# Editing a minibinder against a Macrococcus NUDIX protein

The target is a NUDIX domain-containing protein from Macrococcus.

Target sequence: MIWNGVSAIVIKNSKLLIVKSKSENKWSIPTGGIEAGESKEEALVREVHEETGYKVNIIRHVKQMKKKVKEYDVTVDYFYCNIIGGQLEIIDPDNEIAQVKWIEKDEYNKLNWLYPEDKEMIFNYL

Starting binder sequence: MKFKSLAEFRAALAEYRRLYRRASRVVGHLLRSNPGSVSEEVKSAYDTLKRIERFYKKQIKKFLQ

This is the structural model for those sequences.
Amino acid sequence: MIWNGVSAIVIKNSKLLIVKSKSENKWSIPTGGIEAGESKEEALVREVHEETGYKVNIIRHVKQMKKKVKEYDVTVDYFYCNIIGGQLEIIDPDNEIAQVKWIEKDEYNKLNWLYPEDKEMIFNYL
Amino acid sequence: MKFKSLAEFRAALAEYRRLYRRASRVVGHLLRSNPGSVSEEVKSAYDTLKRIERFYKKQIKKFLQ
């Protein structure tokens, strides 16, 4: 069984774009699953827009995380992006995003992160 | 299912895409936060995800005919 996702590292003016989940009350970078018939890049741009209102351009693929959870094969592809348009707006048809924020490097370690395993890797881009 | 216009078809597809993304977010979250076990919640969410995916593909094929 397969689940494939994408995560966006969006930097502007030395600040990282992050979102807070309603259900976990914790922070992550914009992230979500790839739809059938959708490329990784299409899914990434879509997820950023829905969760934050911003339009992004992908600069490069950073890495793919892979793990196996019992019968499930999980992948997450990370992309480095920059803002090309849009405005801060939680569109969020799933009602899962409580807050959107730009953070500086000195705030990063003070926050509760939803996926702590990503923390060191993402920090290197600040 | 029959649609009166392209706009109505696009609206229906947008709603199915929204439901798909919600189900996929649940599966991804549970697998990424609870890696040591498979729960009935994960199985139920994954089955929902695959039902929506099959329906979505079917609607696109019908419209393009």
């Amino acid at each position: 069984m397969i689940w494939n996702g994408v995560s966006a590292i969006v930097i502007k003016n030395s600040k990282l774009l992050i979102v807070k989940s309603k259900s976990e009350n914790k922070w992550s970078i914009p992230t979500g699953g790839i739809e059938a018939g959708e490329s990784k890049e299409e899914a990434l741009v879509r997820e950023v827009h829905e969760e934050t209102g911003y339009k992004v351009n992908i600069i490069r693929h950073v890495k793919q995380m892979k793990k196996k959870v019992k019968e499930y094969d999980v992948t997450v592809d990370y992309f480095y992006c920059n803002i090309i348009g849009g405005q801060l707006e939680i569109i969020d048809p799933d009602n899962e995003i409580a807050q959107v924020k730009w953070i500086e490097k000195d705030e990063y370690n003070k926050l509760n992160w939803l996926y702590p395993e990503d923390k060191e890797m993402i920090f290197n881009y600040l | 299912m029959k649609f009166k216009s392209l706009a109505e078809f696009r609206a229906a597809l947008a709603e199915y895409r929204r439901l798909y993304r919600r189900a996929s977010r649940v599966v991804g979250h549970l697998l990424r936060s609870n890696p040591g076990s498979v729960s009935e919640e994960v199985k139920s969410a994954y089955d929902t995800l695959k039902r929506i995916e099959r329906f979505y593909k079917k609607q696109i094929k019908k419209f393009l005919q």

All structures and binding effects described here are computed rather than measured.

## Contacts across both helices

The first mutant changes binder Tyr20 to Phe and Tyr46 to Leu, and is predicted to bind more weakly than the starting design, which remains the parent sequence. In the parent, Tyr20 rests against target Glu35, while Tyr46 lies against target Met1 and Tyr72 and hydrogen-bonds to the backbone of target Ile2. Leucine lacks the ring and hydroxyl for that role, but the mutant cannot be placed reliably, so the cause is uncertain.

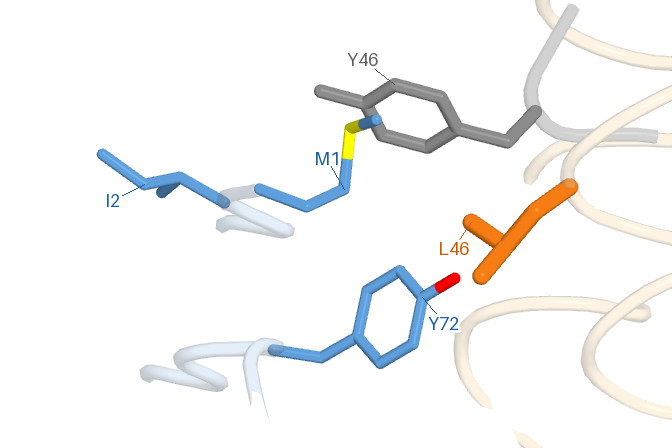
Tyr46 to Leu beside target Met1, Ile2 and Tyr72, with the old side chain gray, the new one orange and target residues blue. These views use one predicted model apiece and draw its polar contacts as dashes; a bond that most other predictions lack is treated as absent in the text.

Changing Arg21 to Lys and His29 to Tyr gives tighter predicted binding. Arg21 forms salt bridges with target Glu35 and Glu50, whereas lysine pairs with target Glu47, Glu50 and Asp92. Tyr29 preserves histidine's contacts with target Glu24 and Leu114 but loses its hydrogen bond to target Tyr115. Lysine may fit the acidic patch better, although neither edit is tested alone. Both enter the parent sequence.

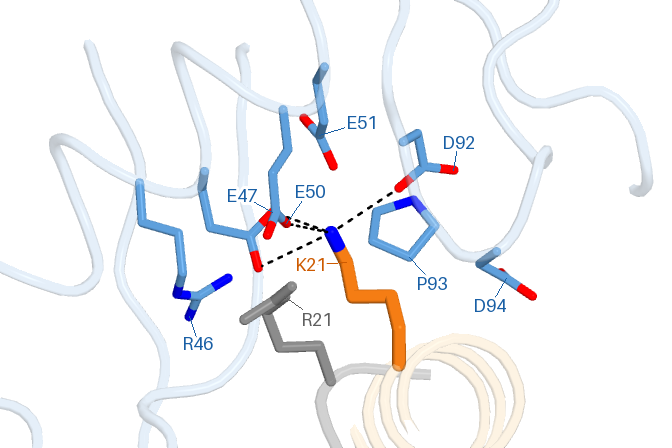
Arg21 to Lys among target Arg46, Glu47, Glu50 and Asp92.

With Lys21 to Val and Arg32 to Tyr, the binder is predicted to bind much more weakly, and the edits are dropped. No dependable complex emerges, but the parent suggests why. Lys21 serves the acidic patch, and Arg32 pairs with target Asp118, hydrogen-bonds to target Thr31 and lies against target Trp3, Val76 and Tyr115. Each edit removes a positive charge from acidic partners.

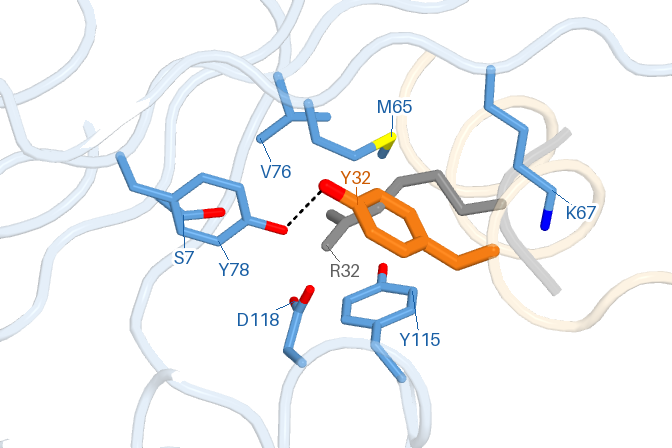
Arg32 to Tyr near target Val76, Tyr115 and Asp118.

## Around target Trp3 and Glu35

The mutant combining Tyr20 to Phe, Gly28 to Met and Lys43 to Arg is expected to bind more weakly and is set aside. Glycine only grazes target Trp3, whereas methionine packs against target Trp3, Thr31 and Tyr115. Binder Arg32 loses its own contacts with that tryptophan and threonine, suggesting competition for space. Arg43 reaches target Met1, and Phe20 loses steady contact with target Glu35.

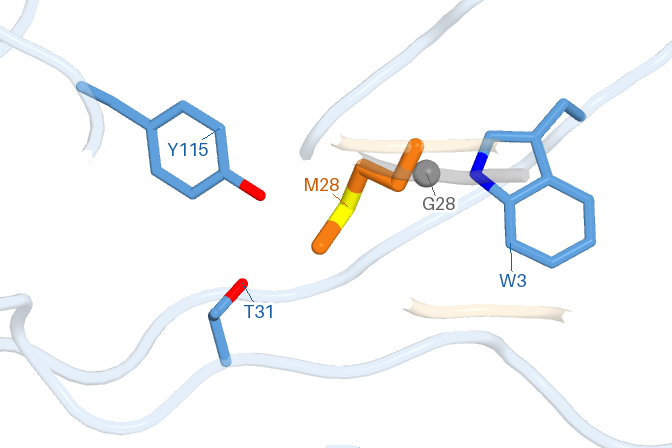
Gly28 to Met beside target Trp3, Thr31 and Tyr115.

Making only Tyr20 to Phe and Lys43 to Arg leaves predicted binding about the same, so the parent sequence stands. Phe20 meets target Glu35 as tyrosine does, and Arg43 gains contacts with target Met1 and Glu71 to no evident benefit. The comparison implicates Met28 in the previous loss, at least in that combination.

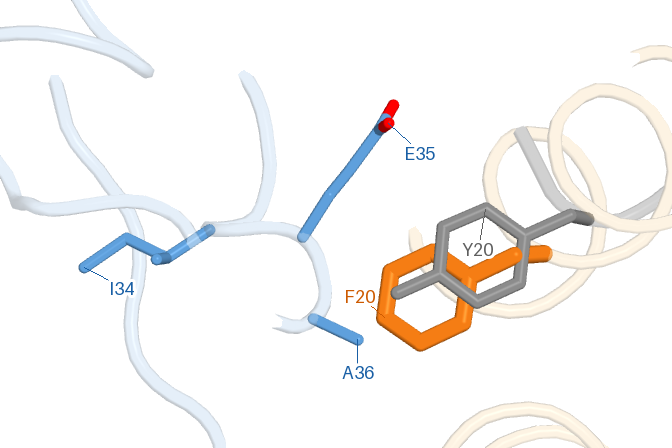
Tyr20 to Phe beside target Ile34, Glu35 and Ala36.

Arg22 to Lys with Gly28 to Trp weakens predicted binding greatly, and neither edit is kept. In the parent, Arg22 rests on target Asp94 and Gly28 faces target Trp3. A rigid indole may be too large for the space above glycine, though the mutant's placement is too uncertain to show this.

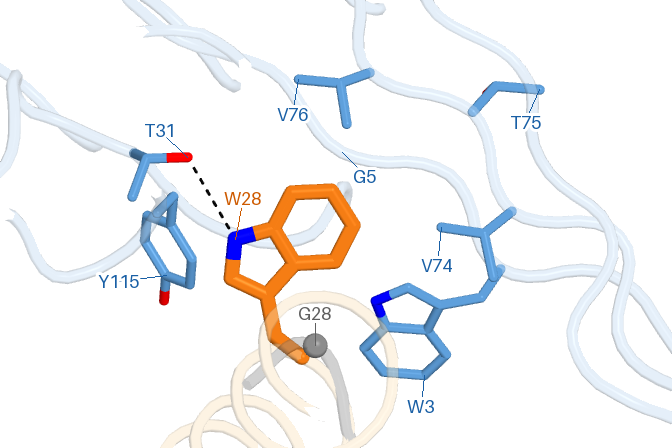
Gly28 to Trp near target Trp3, Thr31, Val76 and Tyr115.

A mutant carrying Ser24 to Arg and Gly28 to Arg is predicted to bind far more weakly and is discarded. It has no well-defined binding position. Both original residues are small and close to target Trp3, which hydrogen-bonds to the backbone of binder Ser24, so long charged side chains plausibly crowd this spot.

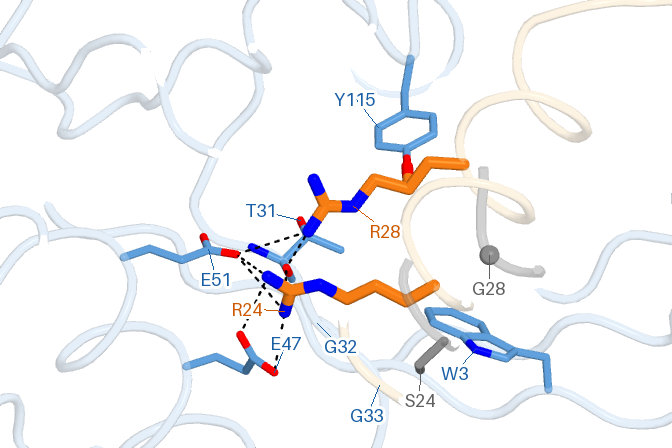
Ser24 to Arg and Gly28 to Arg near target Trp3, Thr31, Glu47 and Glu51.

## The charged face of the first helix

Changing Arg17 to Gln and Lys21 back to Arg weakens predicted binding, leaving the parent sequence in place. Arg17 forms salt bridges with target Glu35 and Glu50, while neutral glutamine finds no lasting partner. Arg21 takes up those same glutamates but gives up lysine's links to target Glu47 and Asp92. The parent's pair appears to cover the acidic patch more fully.

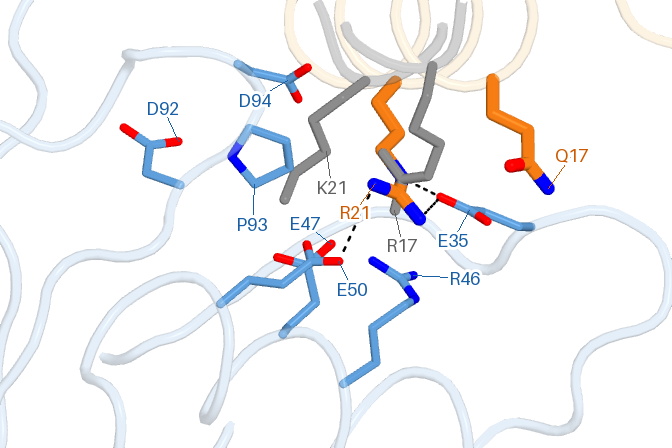
Arg17 to Gln and Lys21 to Arg near target Glu35, Glu47, Glu50 and Asp92.

The mutant with Arg17 to Ala and Lys43 to Leu is predicted to bind more weakly and is not retained. Leu43 packs against target Lys70 and Tyr72, more closely than lysine does, but Ala17 cannot form salt bridges. Both mutants lacking Arg17 fare worse, suggesting that its charge matters despite the nearby target Arg46.

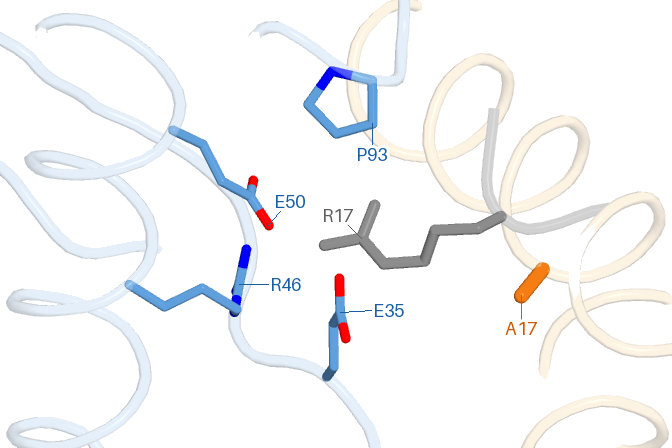
Arg17 to Ala beside target Glu35, Arg46 and Glu50.

Tyr29 to Val with Arg32 to Glu gives much weaker computed binding, and both edits are dropped. The complex cannot be modelled with confidence. Judging from the parent, valine would offer less surface to target Glu24 and Leu114, and glutamate would turn an attraction to target Asp118 into a repulsion.

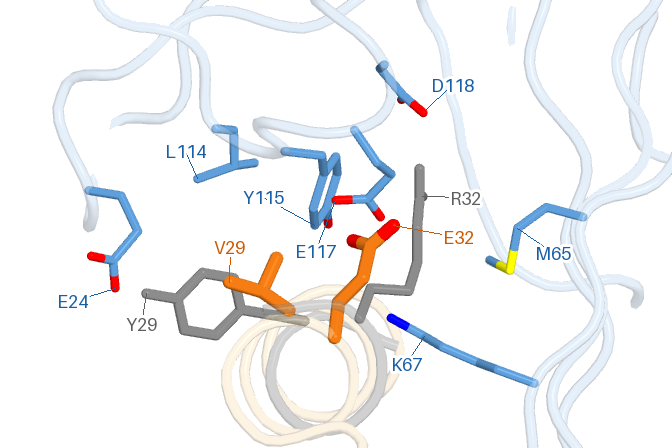
Tyr29 to Val and Arg32 to Glu, laid onto the parent's pose, near target Glu24, Leu114, Tyr115 and Asp118.

## The central patch and the connecting loop

Together, Ser24 to Asp, Gly28 to Met and Lys61 to Arg leave predicted binding essentially unchanged, and the parent sequence stays. Asp24 replaces serine's backbone bond with side-chain hydrogen bonds to target Trp3 and the backbone of target Gly33. Met28 covers target Trp3, Thr31, Gly32 and Tyr115, while position 61 stays off the interface. Added contacts do not guarantee a gain.

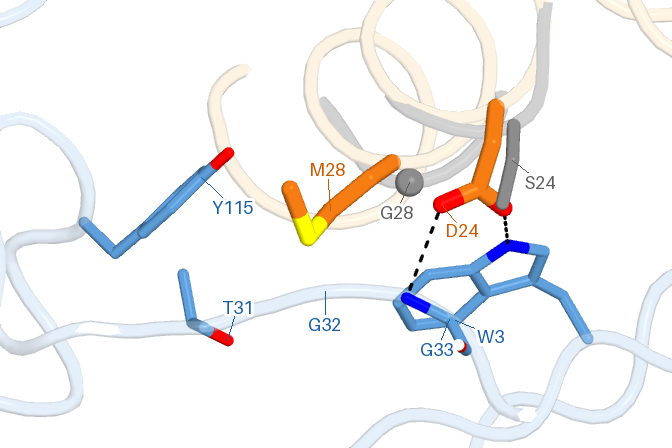
Ser24 to Asp and Gly28 to Met beside target Trp3, Thr31, Gly32 and Gly33.

The mutant with Gly28 to Met, Val38 to Pro and Lys57 to Leu is predicted to bind more tightly and becomes the parent sequence. Met28 lies against target Trp3, Thr31 and Gly32 without costing binder Arg32 its contacts. Leu57 packs against target Ala36, which lysine only brushes, and binder Tyr29 shifts its hydrogen bond from target Glu24 to Glu96. Pro38 scarcely reaches target Lys70 but may stiffen the binder's loop. Met28 has now accompanied a loss, a tie and a gain, so the credit belongs to the combination.

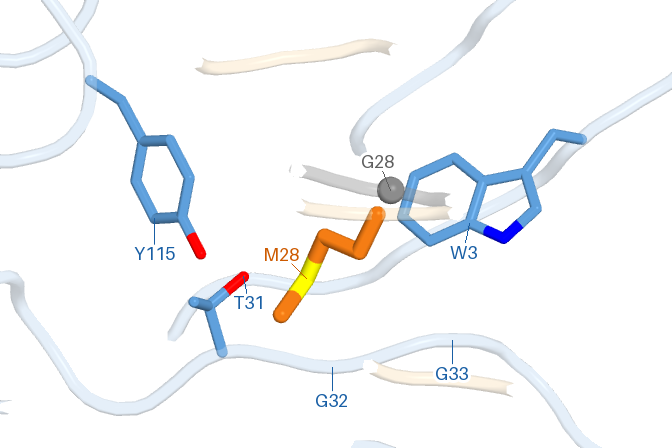
Gly28 to Met beside target Trp3, Thr31, Gly32 and Tyr115.

Ser24 to Asp with Val42 to Ile tightens predicted binding, and both edits are carried forward. Serine now makes only glancing contact, whereas aspartate hydrogen-bonds to target Trp3 and the backbone of target Gly33. Ile42 meets target Lys70 and Tyr72 as valine does, and its extra carbon may fill the space better. Either edit could be responsible.

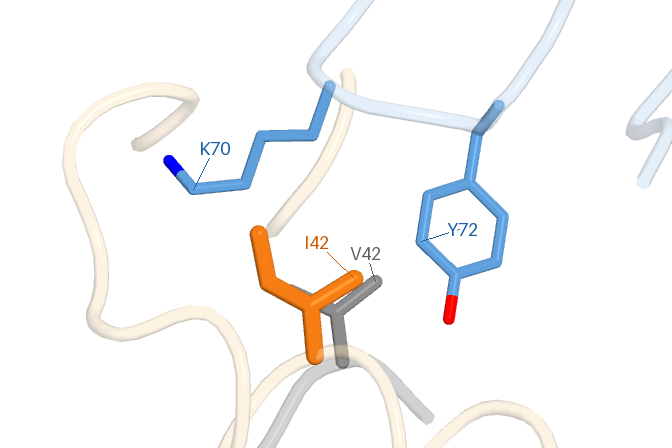
Val42 to Ile beside target Lys70 and Tyr72.

## The rim of the interface

With Tyr20 to Phe and Arg22 to Lys, the binder is predicted to bind about as tightly as the parent sequence, which is retained. The ring at position 20 still rests on target Glu35. Arg22 forms salt bridges with target Asp94 and Glu96, while lysine hardly reaches the aspartate, so those bridges seem dispensable.

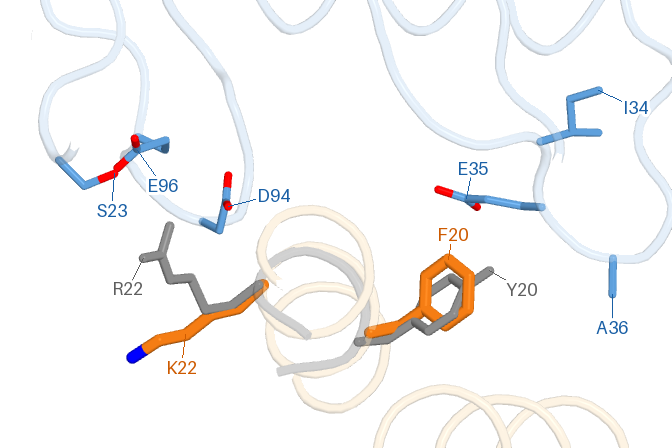
Tyr20 to Phe and Arg22 to Lys near target Glu35, Asp94 and Glu96.

Phe3 to Pro with Lys43 to Arg makes no appreciable difference to computed binding and is not adopted. Neither residue at binder position 3 holds a contact with the target. Lys43 skims target Tyr72, and arginine reaches target Met1, again without apparent benefit.

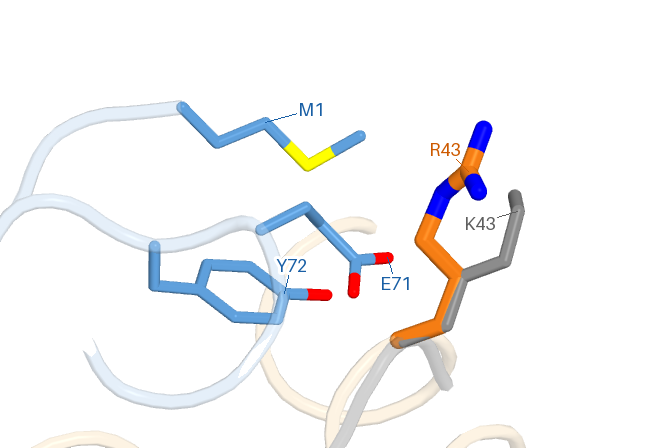
Lys43 to Arg near target Met1, Glu71 and Tyr72.

Changing Arg18 to Ala and Leu49 to Ile yields a mutant expected to bind more weakly, so the parent sequence stands. Arg18 lies against target Pro93, which alanine can only just reach, and Ile49 loses leucine's faint contact with target Trp3. Lost packing at either site could explain the result.

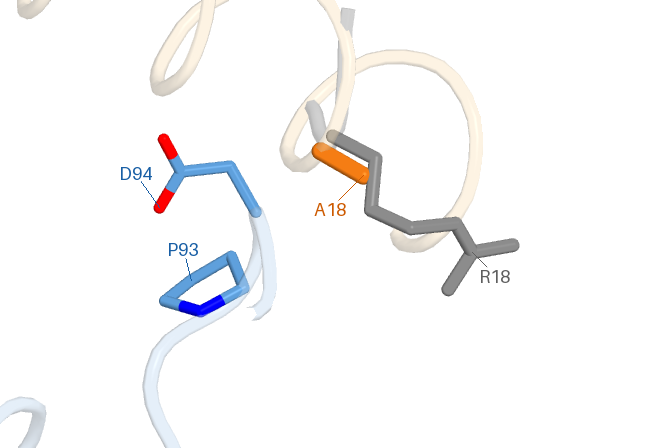
Arg18 to Ala beside target Pro93 and Asp94.

The mutant with Leu19 to Arg and Tyr20 to Phe is predicted to bind more tightly, and both edits are kept. The contacts do not explain this: position 19 has no steady partner before or after, and position 20 stays against target Glu35. Because Phe20 brings no gain in earlier combinations, a longer-range attraction between Arg19 and the acidic target surface is one possibility.

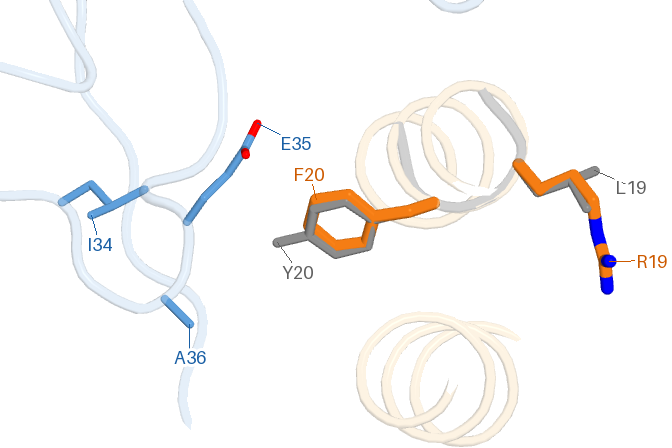
Leu19 to Arg and Tyr20 to Phe near target Ile34, Glu35 and Ala36.

## The whole interface

This last mutant is the best overall and is predicted to bind far more tightly than the starting design. It carries Leu19 to Arg, Tyr20 to Phe, Arg21 to Lys, Ser24 to Asp, Gly28 to Met, His29 to Tyr, Val38 to Pro, Val42 to Ile and Lys57 to Leu.

Final binder sequence: MKFKSLAEFRAALAEYRRRFKRADRVVMYLLRSNPGSPSEEIKSAYDTLKRIERFYLKQIKKFLQ

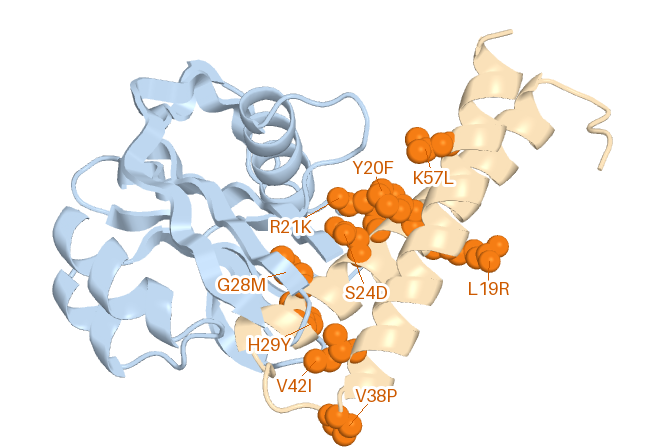
The final complex, with the target pale blue, the binder pale orange and side chains that differ from the start shown as orange spheres.

The predictions favor a first helix that presents positive charge to the target's acidic residues. Binder Arg17, Lys21 and the unedited Arg25 cover target Glu35, Glu47, Glu50, Glu51, Asp92 and Asp94. Binder Arg32 pairs with target Asp118, and Arg18 lends its long side chain to target Pro93.

Around target Trp3, they favor a hydrogen-bond acceptor at binder position 24 and nonpolar packing from Val27, Leu31 and, in a suitable combination, the flexible Met28. The best design also keeps aromatic rings at positions 20, 29 and 46, and sets the aliphatic Ile42 and Leu57 against target Tyr72 and Ala36, respectively.

Because the edits come in groups, advice on single positions is an inference. Within that limit, the predictions argue against removing the positive charge at binder positions 17, 21 or 32, shortening Arg18, replacing Tyr29 or Tyr46 with aliphatic residues, and placing tryptophan or arginine at position 28 or arginine at position 24.